A phenylalanine on a strand of the target, a DUF4286 domain-containing protein, sits amid hydrophobic side chains from a 69-residue minibinder. All structures and binding effects described here come from computation, not experiment.

Target sequence: MYIYNVTINVEEEVHDKWLSWMKETHIPDMLATGKFTGAKMCKVIIEEEMGGVTYSVQYSTPNKETLDVYYKDDADKLRQEANKLFAGKFVAFRTELEVIGEAVLTPAKK

Starting binder: EKEIIKKVKKLLRENGGDFESPTELFKAVKAAFKELEGGLSDEELREKAKEALKAFFSSLSFIFENIFR

Co-folded model of the target and the binder:
């Protein structure tokens, strides 16, 4: 399983509008491509020295091949959605992560 | 010095702000410093860009330390 991680620092002046748009429009549009099985949006809990608010949005995908199809077929359109509304108001970059292990706490019986 | 870094961040945002990878972001930050401060060596550009990225994304500095050595 792979994670397509997008790190975004968004300017305070558009923060509330951008956050609502992320939750209500952009993340649903990303999932609607059929290439991601889920999304987790995290606020980075730190006050950035140069301003803005930083988020990590982690999109789960089954494998690298599916992610490569996303890059080929969908990525430009989805990136243009953000630029159409928020050009000049954010800095973002991407990292690809491979899940090589996971542990969960097993609930005690009873 | 903080004023120059703020100007670099502004330039990044105005040039699209959307980067494919940490490597592409790093190249853009170096280009911004080169535009704002003339006469910097390649080593000076690398160090200034690294410091700026740590200031923009302070919790993620480990990414920039490993890529931009």
């Amino acid at each position: 399983m792979y994670i397509y991680n997008v790190t975004i620092n968004v300017e305070e002046e558009v923060h509330d509008k951008w956050l609502s748009w992320m939750k209500e429009t952009h993340i649903p549009d990303m999932l609607a491509t059929g290439k991601f099985t889920g999304a987790k949006m995290c606020k980075v809990i730190i006050e950035e020295e140069m301003g803005g608010v930083t988020y990590s949005v982690q999109y789960s995908t089954p494998n690298k091949e599916t992610l490569d199809v996303y890059y080929k077929d969908d990525a430009d359109k989805l990136r243009q959605e953000a630029n159409k509304l928020f050009a000049g108001k954010f800095v973002a970059f991407r990292t690809e992560l491979e899940v090589i292990g996971e542990a969960v706490l097993t609930p005690a019986k009873k | 010095e903080k004023e120059i870094i703020k100007k670099v961040k502004k330039l990044l945002r105005e040039n699209g702000g959307d980067f494919e990878s940490p490597t592409e972001l790093f190249k853009a930050v170096k280009a911004a410093f080169k535009e704002l401060e003339g006469g910097l060596s390649d080593e000076e550009l690398r160090e200034k860009a690294k410091e700026a990225l740590k200031a923009f994304f302070s919790s993620l500095s480990f990414i920039f330390e490993n890529i931009f050595r």

That phenylalanine is the target's Phe93. Each step modifies the current lead, the best design so far. Replaced residues always belong to the binder, and the partners they touch to the target.

Step 1 makes I5F/F56I/S58P. Ile5 in helix 1 and Phe56 in helix 3 rest on Met50, while loop residue Ser58 hydrogen-bonds to Glu48. The variant is predicted to bind more tightly and becomes the current lead. Pro58 lies against Ile46, whereas Phe5 and Ile56 only graze the target. Proline may stiffen the loop, though its contribution is not isolated.

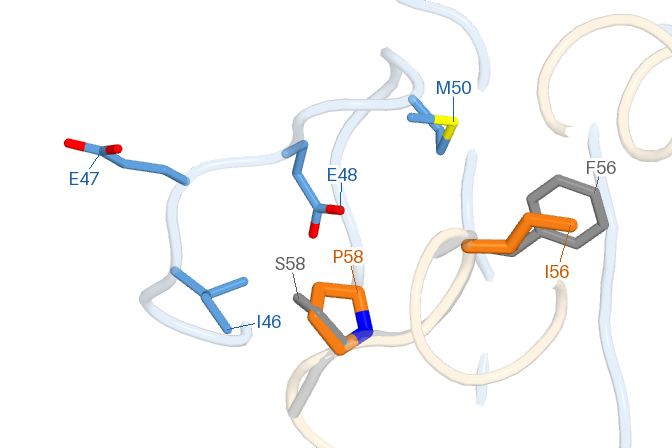
S58P and F56I near target Ile46, Glu48 and Met50, with old side chains gray, new ones orange and target residues blue. Only one of the repeated predictions is pictured each time, with dashes for its possible hydrogen bonds; the text goes by what most predictions agree on, which may be fewer bonds.

Step 2 tries E20D/L25K/F57M/L60H. Glu20 pairs with Arg79, while Leu25 in helix 2 and loop residues Phe57 and Leu60 surround Phe93. Predicted binding is far weaker, and no reliable binding arrangement emerges. Polar lysine and histidine probably make poor neighbours for the target's ring.

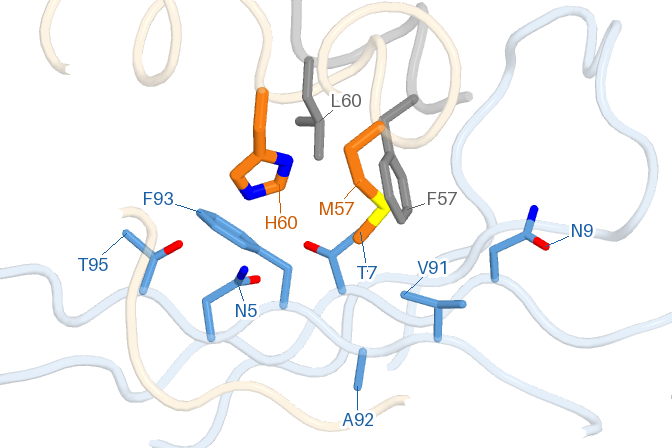
F57M and L60H beside target Thr7, Val91 and Phe93.

Step 3, K2Y/F5Y/K9G, alters helix 1. Lys2 pairs with Glu49, Phe5 skims Met50, and Lys9 bonds to Asn9, Glu11 and the backbone of Met50 and Gly51. This design is predicted to bind much more weakly. The new residues make only glancing contacts, suggesting that the lysines' polar bonds are lost with no packing to compensate.

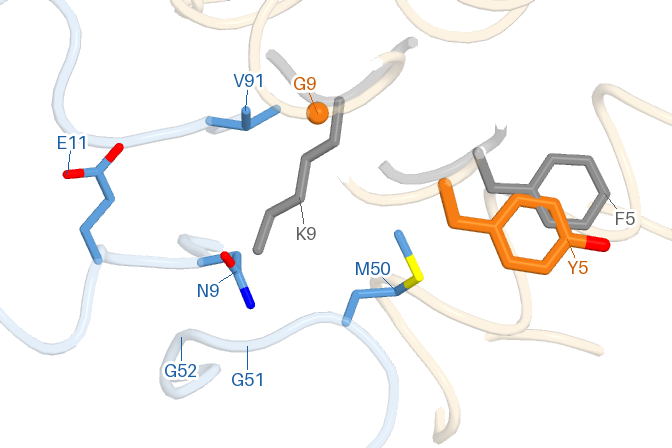
K9G and F5Y with target Asn9, Glu11 and Met50.

Step 4 brings D18E/E20D/F57H to the loops. Asp18 forms salt bridges with Arg79 and Arg94, Glu20 pairs with Arg79, and Phe57 covers Thr7, Asn9, Val91 and Phe93. Computed binding weakens greatly. Each acid keeps a salt bridge, but Glu18 loses the one to Arg79, and His57 leaves Val91 and Phe93. Uncovering that hydrophobic patch is a plausible cause.

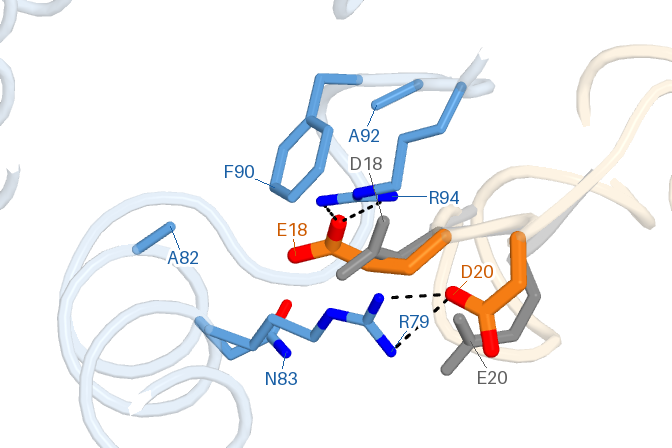
D18E and E20D near target Arg79, Phe90 and Arg94.

Step 5 is K2G/G17Y/F57L/F64W. Lys2 meets Glu49 and Met50, loop residue Gly17 bonds backbone to backbone with Ala92, and both Phe57 and helix 4's Phe64 touch Phe93. The result is expected to bind far more weakly, and its placement is uncertain. Bulky rings might distort the glycine loop or crowd the target's Phe93.

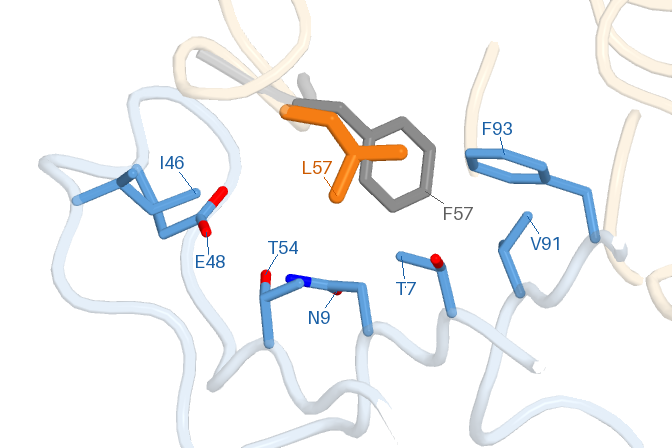
F57L with target Thr7, Asn9, Val91 and Phe93.

Step 6, I63V, shortens a helix 4 residue with no lasting target contact. Predicted binding is about the same, so the current lead stays. Val63 also remains off the interface, and the contact shifts elsewhere appear to matter little.

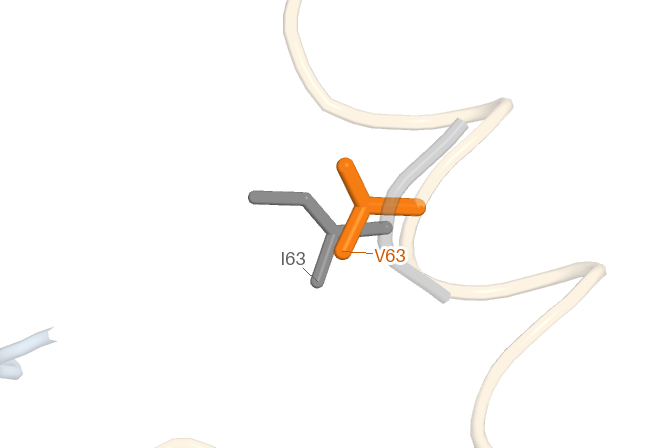
I63V, with no target residue near enough to show.

Step 7 tests R13F in helix 1. Arg13 lies along Gly88 through Val91, forms a salt bridge with Glu11 and hydrogen-bonds to the Gly88 backbone. With this replacement alone, the binder is predicted to bind much more weakly. Phe13 lies along the same stretch but loses the polar bonds and all contact with Glu11. A rigid ring may fit here less well than an aliphatic chain.

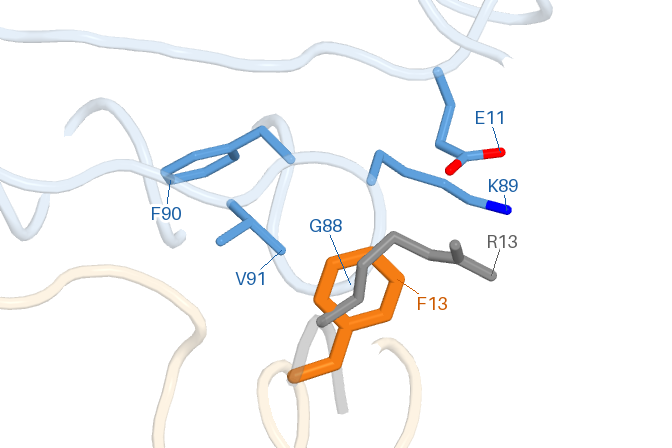
R13F beside target Glu11 and Gly88 through Val91.

Step 8, E1S, changes the N-terminal residue, which has no regular target partner. Tighter binding is predicted, and Ser1 is carried forward. It has no regular partner either, so the contacts do not explain the gain.

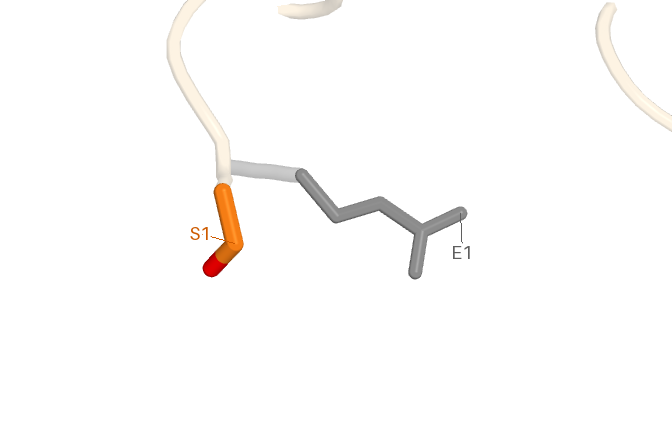
E1S, with no target residue within drawing range.

Step 9 introduces K2R/S59N/L60M. Lys2 pairs with Glu49 and leans on Met50, loop residue Ser59 brushes Val44 and Ile46, and Leu60 touches Thr7 and Phe93. The variant is predicted to bind more tightly and takes over as the current lead. Asn59 settles against Val44, Met60 keeps Phe93, and Arg2 keeps Met50, here without the salt bridge. Closer packing at Val44 may help, but the replacements cannot be credited separately.

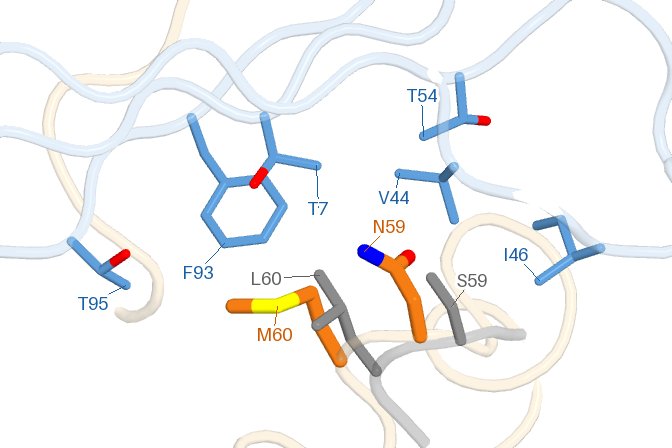
L60M and S59N near target Thr7, Val44, Ile46 and Phe93.

Step 10 combines R13L/D18N/E20K/F57Y. Arg13 pairs with Glu11, Asp18 with Arg79 and Arg94, and Glu20 with Arg79, while Phe57 covers the strands. Modelled binding is far weaker. Leu13 and Tyr57 preserve the packing and Asn18 makes hydrogen bonds, but those salt bridges vanish and Lys20 sits beside Arg79. Putting positive charge in place of negative near the target's arginines is a likely cost.

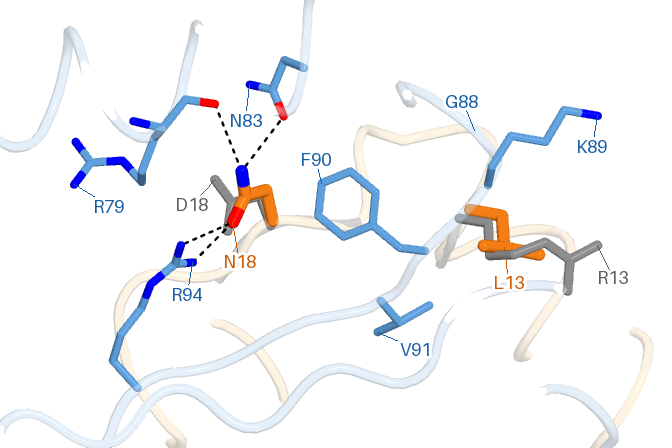
R13L and D18N with target Arg79, Asn83, Phe90 and Arg94.

Step 11 makes K9L/L25Y/F57L/M60Y. Lys9 holds its polar network around Asn9 and Glu11, and the other three touch Phe93. Predicted binding is essentially unchanged, and nothing is adopted. Leu9 rests on Asn9 and Met50, and Leu57 retains only Phe93, but Tyr25 extends to Val91 and Tyr60 hydrogen-bonds to Thr7. The new contacts seem to offset the lost ones.

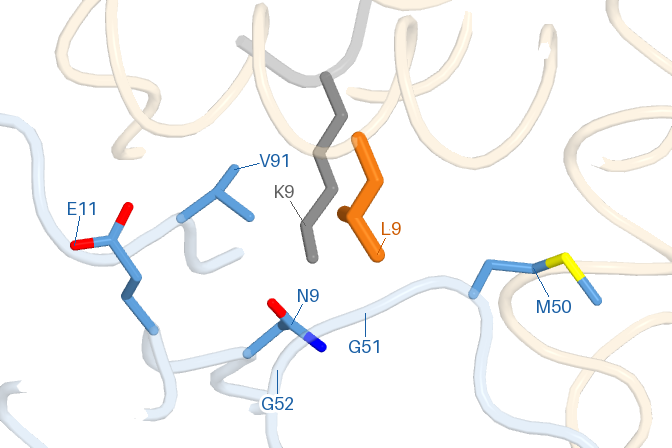
K9L beside target Asn9, Glu11 and Met50.

Step 12 tries K6R/E20G/F62H/F68P. Lys6 in helix 1 grazes Glu49 and Met50, Glu20 pairs with Arg79, and Phe62 and Phe68 lack stable target contacts. This design is predicted to bind more tightly, so all four replacements enter the current lead. Arg6 hydrogen-bonds to the Glu49 backbone and lies against Met50, while Gly20 gives up the salt bridge. Arginine's reach may contribute, although no variant isolates it.

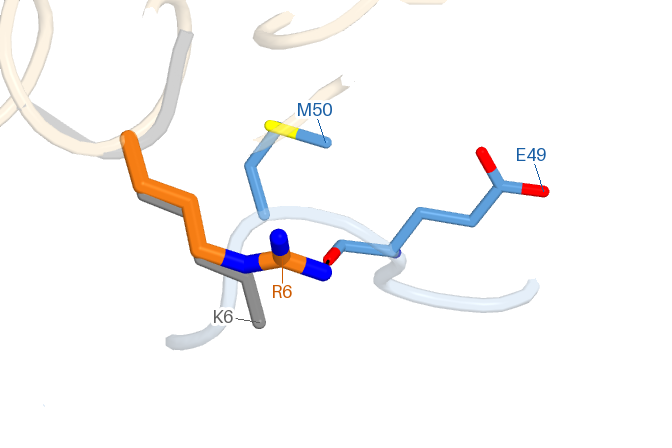
K6R next to target Glu49 and Met50.

Step 13, I67L, concerns a loop residue off the interface near the C-terminus. Computed binding hardly moves, and Ile67 is retained. Leucine finds no target partner either, which probably explains the indifference.

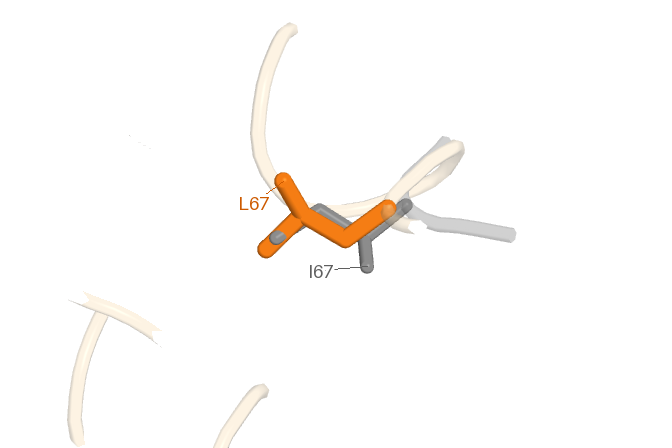
I67L, with no target residue close enough to appear.

Step 14 is R13Y/L25K/P58L. Arg13 spans Glu11 and Gly88 through Val91, Leu25 touches Phe93, and Pro58 rests on Ile46. The variant is expected to bind much more weakly, with no dependable model of the complex. An aromatic at 13 and lysine at 25 both echo earlier losses, so either could be responsible, as could removing the proline.

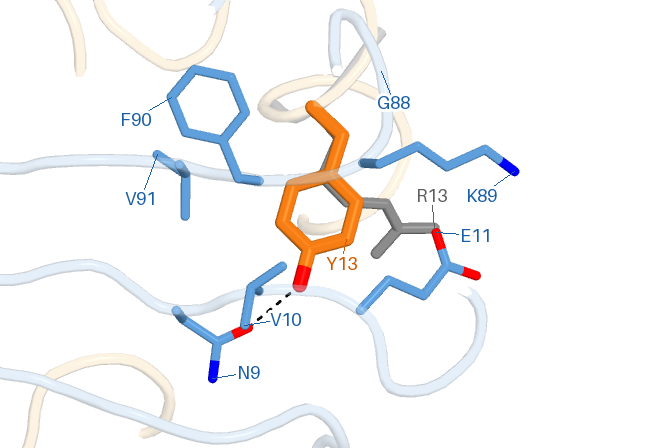
R13Y with target Glu11 and Gly88 through Val91.

Step 15 applies F19D/I56A/P58S/F64Y. Loop residue Phe19 covers Val91 and Phe93 while its backbone pairs with Ala92 and Arg94. Ile56 skims Met50, Pro58 meets Ile46, and Phe64 meets Phe93. Predicted binding drops steeply, and the binder cannot be placed with confidence. A charged aspartate on the hydrophobic patch is the likeliest cause.

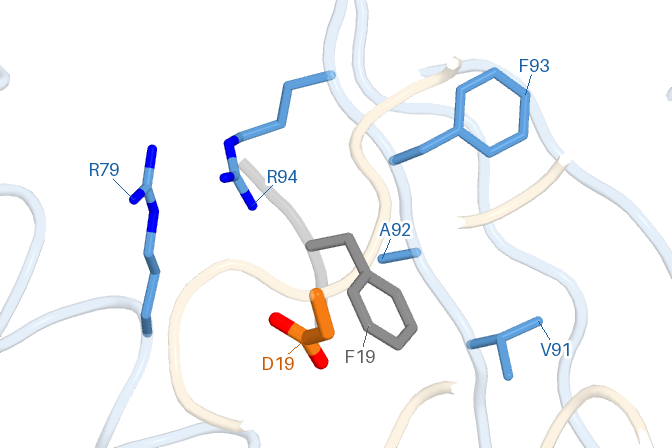
F19D near target Val91, Ala92, Phe93 and Arg94.

Step 16 tests R2Q/R13V/L25Q/N59Y. In the current lead, Arg2 and Arg13 pair with Glu49 and Glu11 respectively, Leu25 touches Phe93, and Asn59 touches Val44. This design is predicted to bind far more weakly, and its contacts are too uncertain to read. Removing both arginines while putting a polar group beside the target's Phe93 may be more than the interface can absorb.

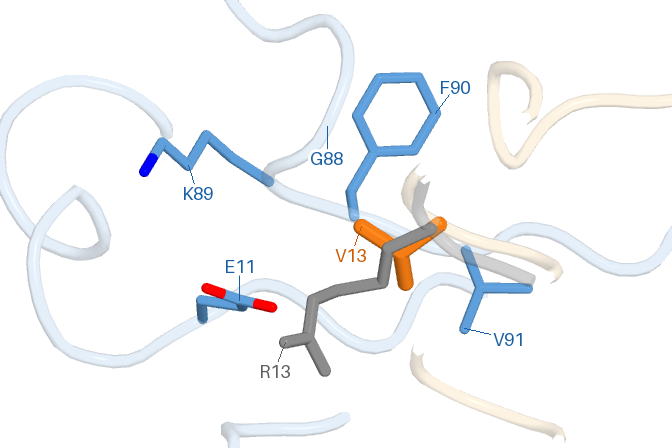
R13V beside target Glu11, Lys89 and Phe90.

Step 17 makes R13L/V29A/N66A. Arg13 bonds to Glu11 and Gly88, whereas Val29 in helix 2 and Asn66 in helix 4 have no consistent target partner. Predicted binding is comparable, and the current lead stands. Leu13 loses the polar bonds but, unlike phenylalanine, keeps all of arginine's packing partners, including Glu11. Fit may therefore matter more than charge here.

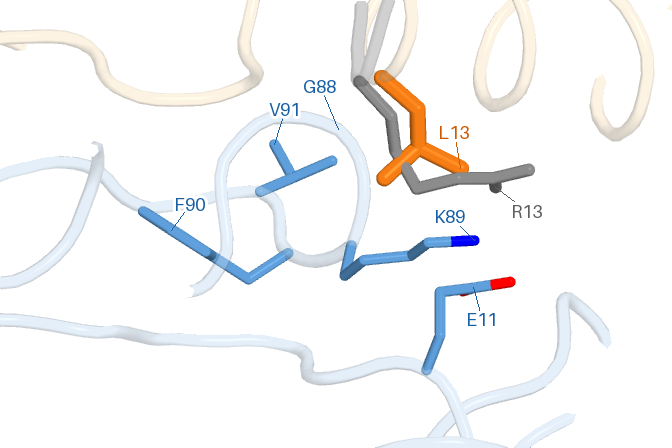
R13L with target Glu11 and Gly88 through Val91.

The best design is the one from step 12, which accumulates E1S/K2R/I5F/K6R/E20G/F56I/S58P/S59N/L60M/F62H/F68P and is predicted to bind far more tightly than the start.

Final binder: SREIFRKVKKLLRENGGDFGSPTELFKAVKAAFKELEGGLSDEELREKAKEALKAIFPNMSHIFENIPR

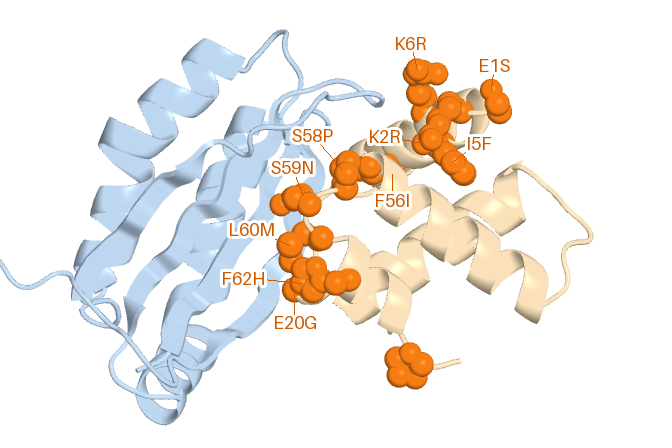
The whole final complex, with the target pale blue, the binder pale orange and side chains that differ from the start as orange spheres.

The predictions favor a hydrophobic cover over the target's Val91 and Phe93, supplied by binder Phe19, Pro22, Leu25, Phe57, Met60 and Phe64. Leucine at 57 is tolerated in a variant with tyrosines at 25 and 60. Alongside, they favor keeping the backbone pairing of binder Gly17 and Phe19 with the target strand, and Asp18 facing target Arg79 and Arg94. The acid at binder position 20 appears dispensable.

In helix 1, the favored side chains are long and flexible: Arg2 and Arg6 by target Glu49 and Met50, and Lys9 and Arg13 by target Glu11, with leucine tolerated at 9 or 13 in some combinations. Binder Pro58 and Asn59 extend the interface to target Ile46 and Val44. The predictions argue against an aromatic ring at binder position 13. Less directly, because these replacements come in groups, they also disfavor glycine at 9, positive charge facing target Arg79, and charged or strongly polar side chains around target Phe93.